Reading the interface of a minibinder for an SCP domain

The starting design is a 64-residue minibinder that lays its first strand alongside a strand of the target, an SCP domain-containing protein from Alphaproteobacteria, and rests its third helix on the neighbouring surface.

The target sequence is: MTPPQDSRPSASVEVRLLDAHNAERRRVGAPPLVWSADLEVEARVWARELMATRRFAHDPRPHGHGENLWTGWGDRVWTPEEMVEDWTRQRTDYRPGVFPNVSRTGNWTAVGHYTQLIWSGTTHVGCAIEAREGQQLLACRYSPPGNVDGRRP

The starting binder sequence is: MSIKYNGQMPKEELEELAKIAEEKGDEELAAKLRKLAENGVDYSNYFEAYHILLEFAVKFVLNQ

Modelled complex:
């Protein structure tokens, strides 16, 4: 079934974020993610909180959902594809296996954004990008969460 | 100039930022960045690393 997405308003950021996730998932044979407005709202609330308080930290109450974060500063506008690429480039250290044994260098945190992104058991994603004073911050939420000890991505 | 951060930062990039801070005359920030490069960034310090990077960004990225 092909979604009829031709007439979406300026929400192309959400489509671009979803497409960037699904391009890598397709490459590795994982099922595509579906966008979740509820996860998007969660991500936006947290992203706004982080920007308002000048922090970079995982939400302590993530409602049982996975989370990837990204931020950047500069006199340019970062694209959704560039942001997601910072997560997908972690695949160079990725080793297939049982989580957390998924890093060639022995530290799963070096690949943890990537393993969440390709996690086959995850079915939904929602993200938000907040921008303020030359900074952009991306938060994505995932359901079911990935990076579960004892499971394969 | 631009800086990005997702909870990780390569040692070499931190060392380059430290060099820039030193060239700009900010020895305290350069020392913080060198210490971060030496220790690495992990779950115990990634939000502290953020504050060091934010300081750098405010001083040398956003004000240029």
């Amino acid at each position: 079934m092909t979604p009829p997405q031709d007439s979406r308003p300026s929400a192309s950021v959400e489509v671009r974020l979803l497409d960037a996730h699904n391009a890598e998932r397709r490459r590795v044979g994982a099922p595509p993610l579906v966008w979740s407005a509820d996860l998007e709202v969660e991500a936006r609330v947290w992203a706004r909180e982080l920007m308002a308080t000048r922090r970079f930290a995982h939400d302590p109450r993530p409602h049982g959902h996975g989370e990837n974060l990204w931020t950047g500063w500069g006199d340019r506008v970062w694209t959704p594809e560039e942001m997601v690429e910072d997560w997908t480039r972690q695949r160079t250290d990725y080793r297939p296996g049982v989580f957390p044994n998924v890093s060639r260098t022995g530290n799963w945190t070096a690949v943890g954004h990537y393993t969440q992104l390709i996690w086959s058991g995850t079915t939904h994603v929602g993200c938000a990008i907040e921008a303020r004073e030359g900074q952009q911050l991306l938060a994505c939420r995932y359901s079911p969460p990935g990076n579960v000890d004892g499971r394969r991505p | 100039m631009s800086i990005k951060y997702n909870g990780q930062m390569p040692k070499e990039e931190l060392e380059e930022l430290a060099k820039i801070a030193e060239e700009k005359g900010d020895e305290e920030l350069a020392a913080k960045l060198r210490k971060l490069a030496e220790n690495g960034v992990d779950y115990s310090n990634y939000f502290e690393a953020y504050h060091i990077l934010l300081e750098f960004a405010v001083k040398f990225v956003l004000n240029q």

In the binder's strand, Ile3 and Tyr5 form backbone hydrogen bonds with the target's Trp73 and Thr71. The loop that follows reaches the target's Thr109, Ala110 and His113, while the helix covers its Phe56 and Trp73.

Nothing here is measured: the structures are predicted, and each outcome comes from comparing computed interfaces. Every mutant is built from the best design so far, called the reference, and judged against it. Replacements are always in the binder.

Does the mutant with tyrosine in place of Lys4 hold the target more tightly? Seemingly not; its predicted grip loosens sharply. Lys4 lies against the target's Trp70 and Trp78 and forms a salt bridge with its Asp86. Tyrosine keeps the packing and hydrogen bonds to the target's Arg89, but the bridge goes, as does a bond from the binder's Asn6 to the Asp86 backbone. The ring may be too bulky here.

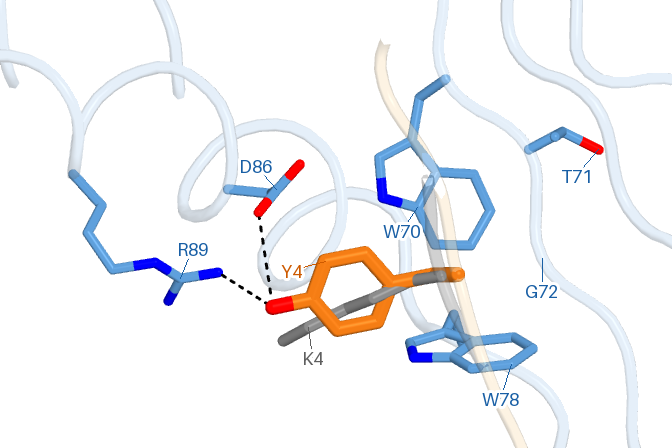
Tyrosine in place of Lys4 near the target's Trp70, Trp78, Asp86 and Arg89, with the old side chain gray, the new one orange and target residues blue. In every panel, a dashed line is a polar contact in that particular model; a bond that most other predictions lack is treated as absent in the text.

Does histidine in place of Lys4 reduce binding? Yes, the prediction is that it does. Histidine still touches both target tryptophans, but offers Asp86 a hydrogen bond instead of a salt bridge. Either the lost charge or the rigid ring could be responsible.

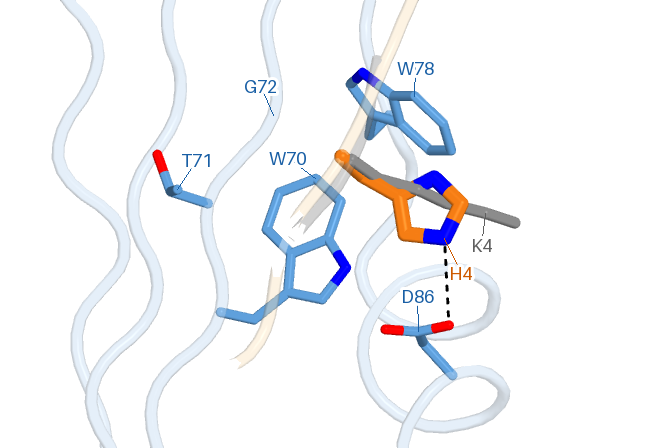
Histidine in place of Lys4, with the target's Trp70, Trp78 and Asp86.

How does valine in place of Lys4 rate as a change to binding? Neutral, most likely, so the reference stays. Valine keeps the tryptophan contacts while giving up both the salt bridge and the binder's Asn6 bond to the Asp86 backbone. Neither therefore seems essential, which points to shape as the trouble with the rings. Valine is compact and well suited to strands.

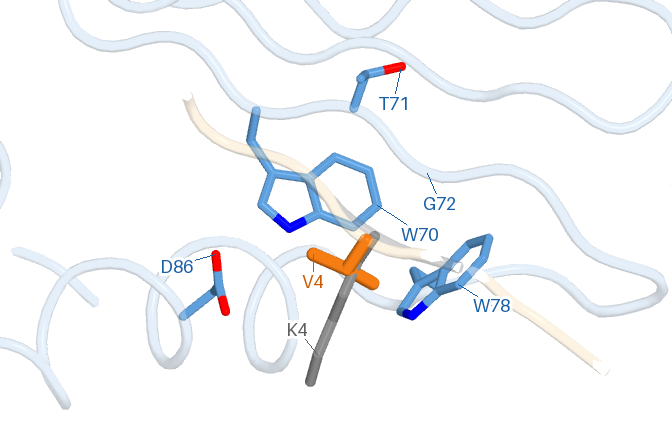
Valine in place of Lys4, with the target's Trp70, Trp78 and Asp86.

With lysine in place of Ile3 and phenylalanine in place of Gln8, is binding increased, decreased or unchanged? Greatly decreased, by prediction. Ile3 normally lies against the target's Trp73, and Gln8 hydrogen bonds to the backbone of its Thr109 and Ala110, which a phenylalanine side chain cannot do. The mutant has no reliable modelled placement, so its contacts cannot apportion the blame.

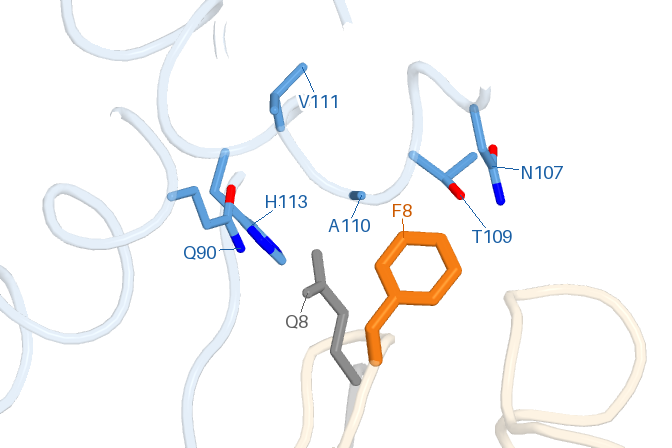
Phenylalanine in place of Gln8, laid onto the earlier design's pose near the target's Thr109, Ala110 and His113.

What is the expected outcome of alanine in place of Asn6 and tryptophan in place of Leu53? Probably much diminished binding. Asn6 touches the target's Trp70 and hydrogen bonds with its Asp86 and His113, while Leu53 meets its Trp73. Removing a polar side chain or crowding the helix could each hurt, but how this mutant sits is too uncertain to tell.

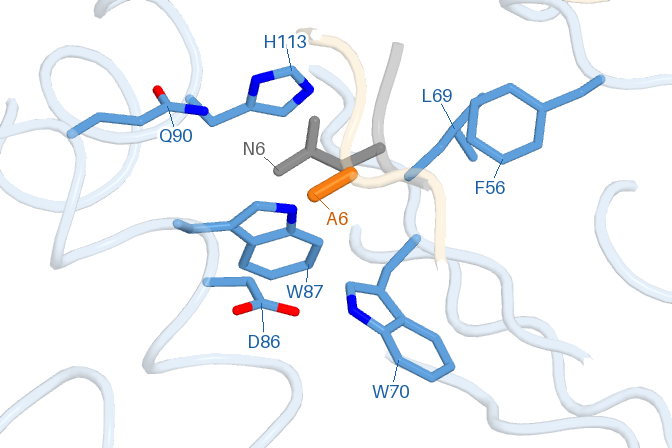
Alanine in place of Asn6, with the target's Trp70, Asp86 and His113.

Would leucine in place of both Tyr5 and Tyr50 compromise the hold? Yes, severely, the prediction suggests. Both tyrosines lie against the target's Phe56 and Thr71, and Tyr50 also reaches its Arg55, Trp73 and Gln135. Leucine lacks their flat rings and hydroxyl groups, though with no trustworthy bound arrangement this explanation stays tentative.

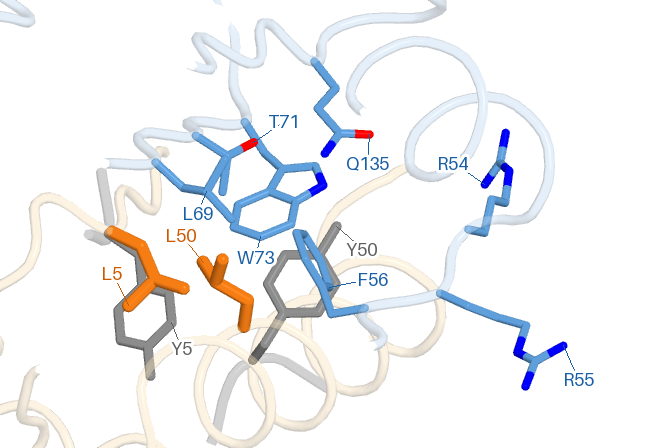
Leucine in place of Tyr5 and Tyr50, with the target's Arg55, Phe56, Thr71, Trp73 and Gln135.

Do serine in place of Gln8 and leucine in place of Tyr50 tighten the grip? Seemingly not; the modelled grip is far looser. The short serine only grazes the target, losing glutamine's hydrogen bonds. Leucine touches the target's Trp73 and Leu50, but abandons its Arg55, Phe56, Thr71 and Gln135. The binder's Tyr5 also leaves Phe56. Either replacement could drive the loss.

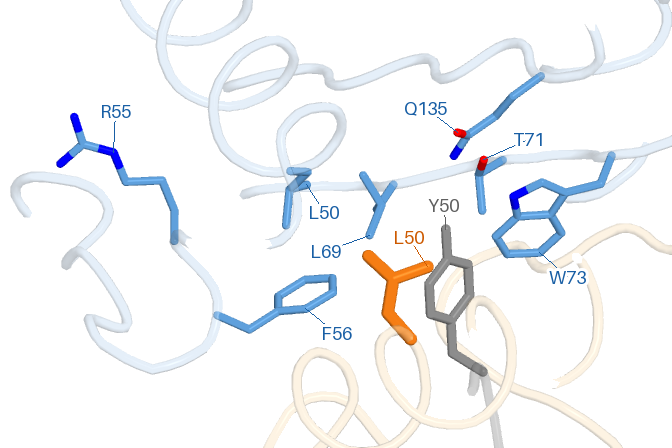
Leucine in place of Tyr50, with the target's Leu50, Phe56, Trp73 and Gln135.

Do leucine in place of Lys4 and phenylalanine in place of Tyr43 reduce binding? Yes, predicted binding falls steeply. Leucine keeps the target's Trp70 and Trp78 and loses its Asp86, much as valine did, while phenylalanine still meets its Thr109. These contacts do not explain so large a drop.

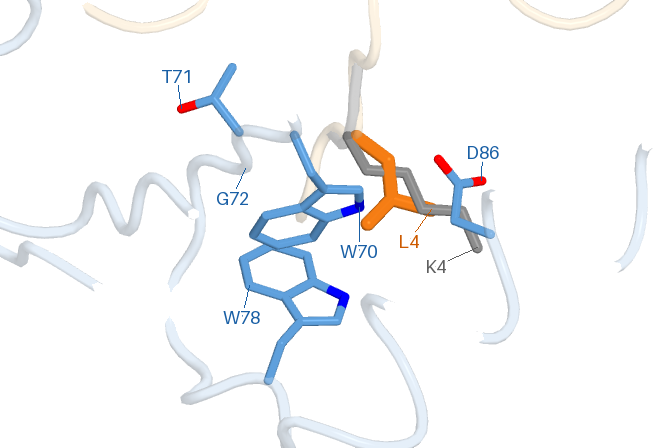
Leucine in place of Lys4, with the target's Trp70, Trp78 and Asp86.

How should leucine in place of the binder's Ala57 be rated? Very harmful to binding, most likely. Leucine touches the target's Trp73 as alanine did, but the binder's Leu53, Val61 and Leu62 all lose that ring. The larger side chain appears to prop the helix away, trading a broad hydrophobic patch for a narrow one.

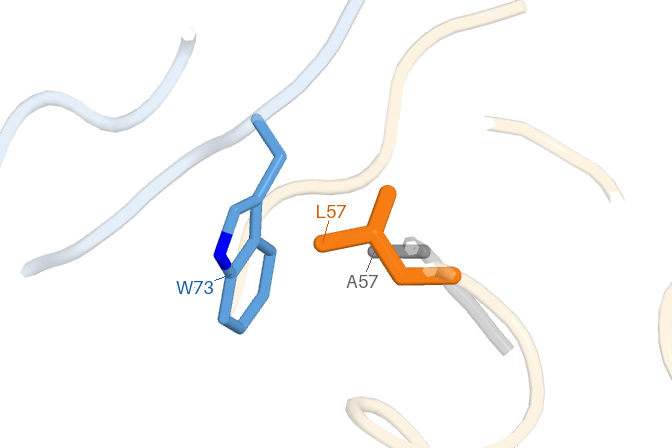
Leucine in place of the binder's Ala57, beside the target's Trp73.

Which way does binding move with valine in place of Ser2 and leucine in place of Tyr5? It is predicted to decrease greatly. Valine adds the target's Gly74 to serine's contacts with its Arg76 and Trp78. Leucine keeps Phe56 and the backbone bond to Thr71, but no longer packs against that threonine. The binder's Asn6 and Gln8 also rearrange their hydrogen bonds, so the damage may spread into the loop, though neither replacement is isolated.

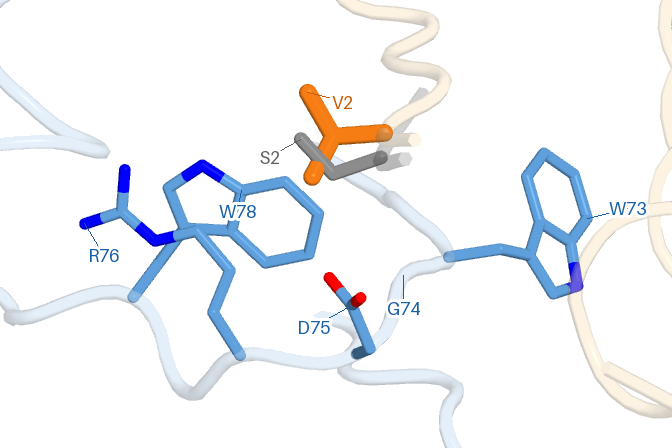
Valine in place of Ser2, with the target's Gly74, Arg76 and Trp78.

What should we expect from alanine in place of Lys4 and histidine in place of Tyr50? Probably unchanged binding, and neither is kept. Alanine still touches the target's Trp70 and Trp78. Histidine gives up the target's Thr71 and Gln135 but retains its Arg55, Phe56 and Trp73, suggesting that a flat ring does much of the work at position 50.

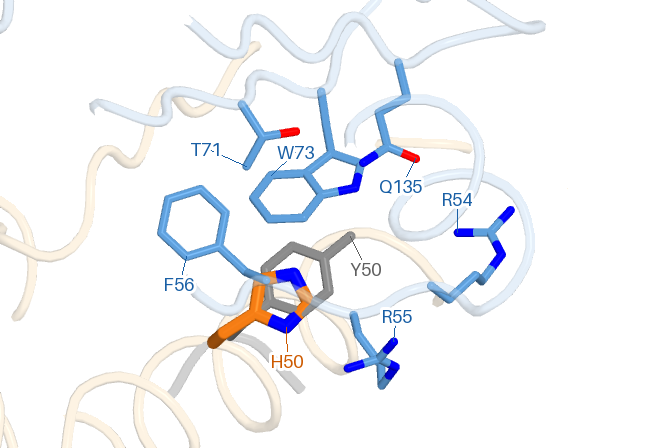
Histidine in place of Tyr50, with the target's Arg55, Phe56, Trp73 and Gln135.

Would alanine in place of Leu54 weaken the hold? Yes, it is expected to weaken it greatly. Leucine spans the target's Arg54 and Trp73, whereas alanine reaches only the tryptophan. Arginine's long stem offers a nonpolar surface, and leaving it uncovered plausibly costs useful packing.

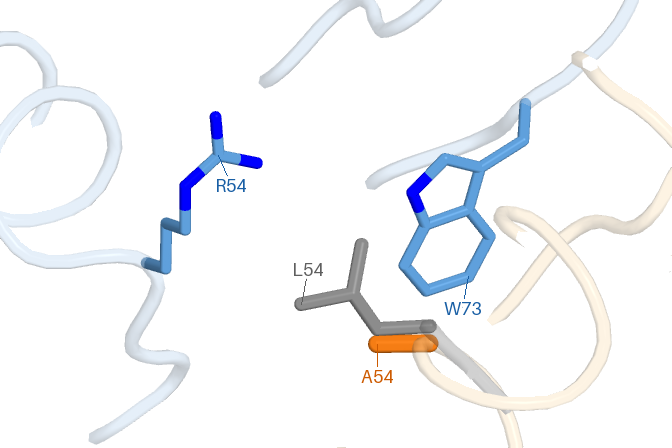
Alanine in place of Leu54, with the target's Arg54 and Trp73.

Does glutamate in place of Tyr46 give a tighter hold? Seemingly not; the computed grip stays similar, and the reference stands. Tyrosine rests on the target's Phe56 and Ala57, while glutamate makes no lasting contact. This ring apparently contributes little.

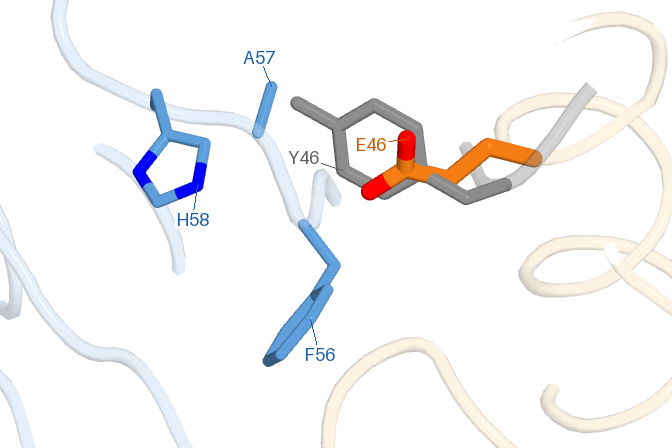
Glutamate in place of Tyr46, with the target's Phe56, Ala57 and His58.

Do phenylalanine in place of Gly7 and tyrosine in place of Leu54 reduce binding? Yes, according to the prediction. Glycine only brushes the target's Phe56, whereas phenylalanine packs against it and the target's Ala57, His58 and Leu69. Tyrosine keeps leucine's partners. However, the binder's Asn6 and Gln8 lose hydrogen bonds to His113 and Thr109, so added bulk may be displacing the loop. Either replacement could be at fault.

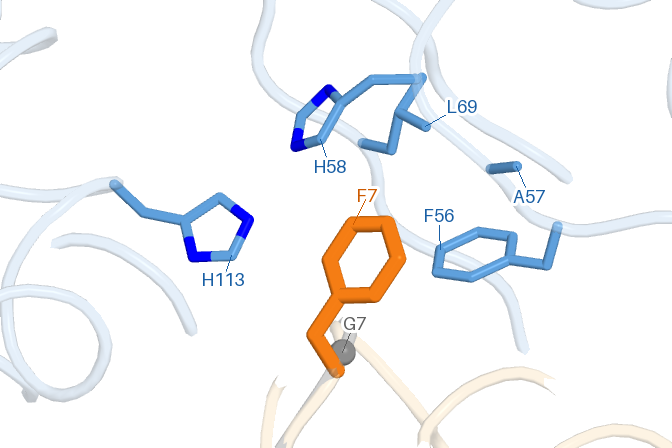
Phenylalanine in place of Gly7, with the target's Phe56, Ala57, His58 and Leu69.

How do aspartate in place of Phe47 and leucine in place of Val58 rate? Beneficial for binding, most likely, and this mutant becomes the reference. Phenylalanine hardly meets the target's Phe56, but aspartate hydrogen bonds to its backbone, in a loop whose arginines may welcome a negative charge. Leucine just brushes the target's Arg54, where valine had no steady contact. The new bond is an appealing explanation, but the credit belongs to the pair.

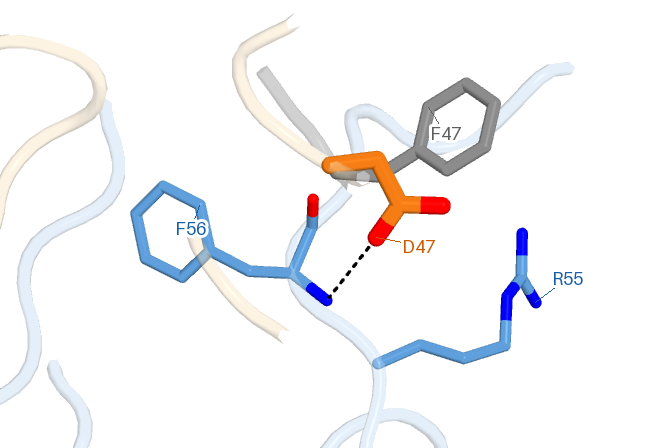
Aspartate in place of Phe47, with the target's Arg55 and Phe56.

Does phenylalanine in place of Leu62 leave binding increased, decreased or unchanged? Decreased, by prediction. Both side chains touch the target's Trp73 and Gly134, and the binder's Met1 even gains a hydrogen bond to the target's Asp75. The contacts leave the decline unexplained.

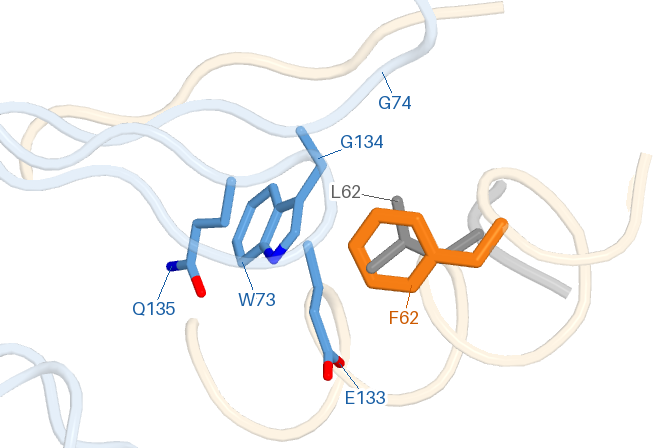
Phenylalanine in place of Leu62, with the target's Trp73 and Gly134.

What is expected of histidine in place of both Lys4 and Tyr50? Probably diminished binding. His4 removes a positive charge near the target's Arg89, but again exchanges the Asp86 salt bridge for a hydrogen bond. His50 loses the target's Arg54, Thr71 and Gln135. The earlier mutants make His4 the likelier culprit, although the reference has since changed.

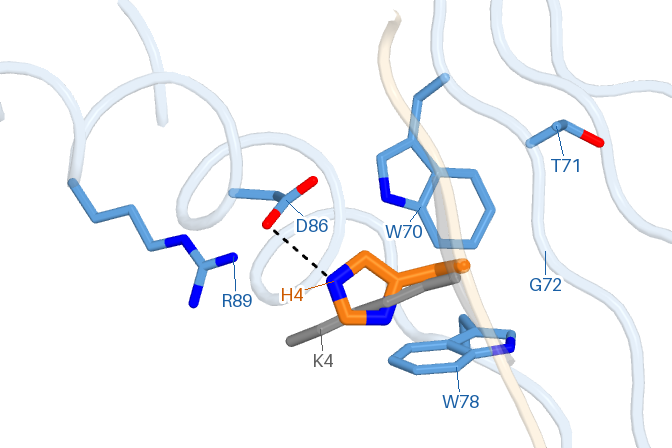
Histidine in place of Lys4, with the target's Trp70, Trp78, Asp86 and Arg89.

Would glutamate in place of Tyr50 compromise the hold? Yes, the modelled hold is far weaker. Glutamate keeps only the target's Phe56 and Trp73, and the binder's Tyr5 and Tyr46 lose contacts too. Despite the arginines nearby, a carboxylate seems a poor substitute for a ring between these aromatic residues.

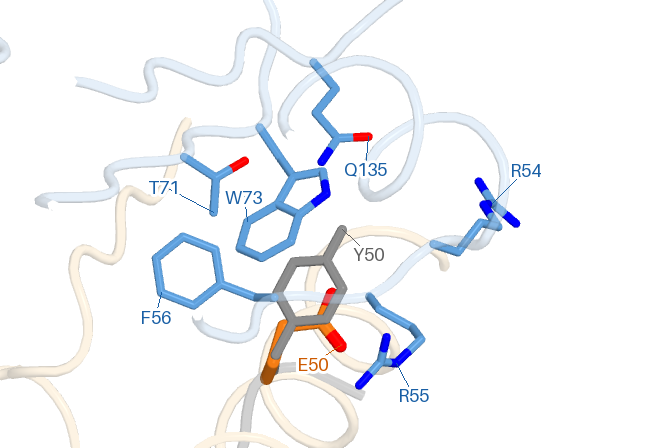
Glutamate in place of Tyr50, with the target's Arg54, Arg55, Phe56 and Trp73.

Does methionine in place of Tyr46 hold the target more tightly? Seemingly yes; the predicted grip improves, and the replacement is kept. In the reference, tyrosine touches the target's Phe56 and Ala57 and hydrogen bonds to its His58 backbone. Methionine gives up that bond but packs against Phe56 and His58, while the binder's Asp47 gains contact with the target's Arg55. A flexible nonpolar chain may let this end of the helix settle better.

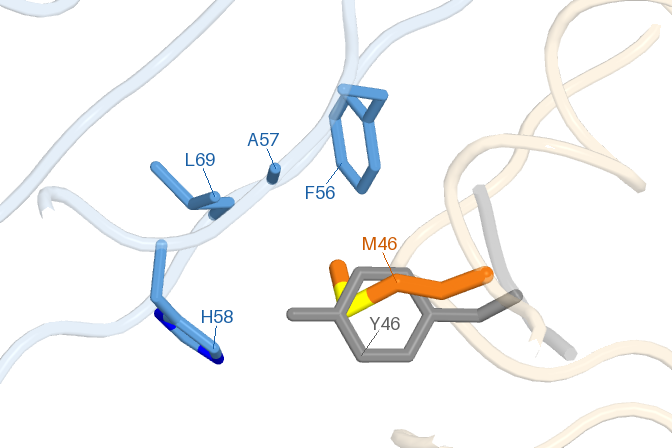
Methionine in place of Tyr46, with the target's Phe56, Ala57 and His58.

The best design overall carries Met46, Asp47 and Leu58. It has a confidently modelled interface and is predicted to bind far better than the starting design.

Its sequence is: MSIKYNGQMPKEELEELAKIAEEKGDEELAAKLRKLAENGVDYSNMDEAYHILLEFALKFVLNQ

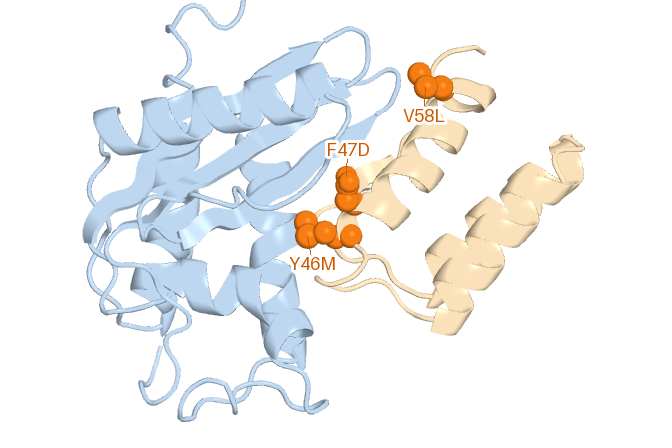
The final complex, with the target pale blue, the binder pale orange and the side chains that differ from the start as orange spheres.

For this target, the predictions favor a binder strand paired with the target's Thr71 and Trp73, beside a helix fitted closely over its Trp73 and Phe56. Around Trp73, keep the binder's Ala57 small, Leu54 long enough to reach the target's Arg54, and leucine rather than phenylalanine at 62. Binder position 50 appears to want an aromatic ring, tyrosine or possibly histidine, and glutamate is best avoided there. Along the target's loop from Arg54 to His58, they favor flexible methionine at binder position 46 and aspartate at 47, the latter tested only together with Leu58.

At binder position 4, lysine or a compact residue such as valine suits the target's two tryptophans, while rings fare poorly. The binder's Ile3, Tyr5, Asn6, Gly7 and Gln8 are sensible to retain, though each was changed only alongside another residue. Above all, the predictions discourage extra bulk that gains a contact while pushing neighbouring residues off the target.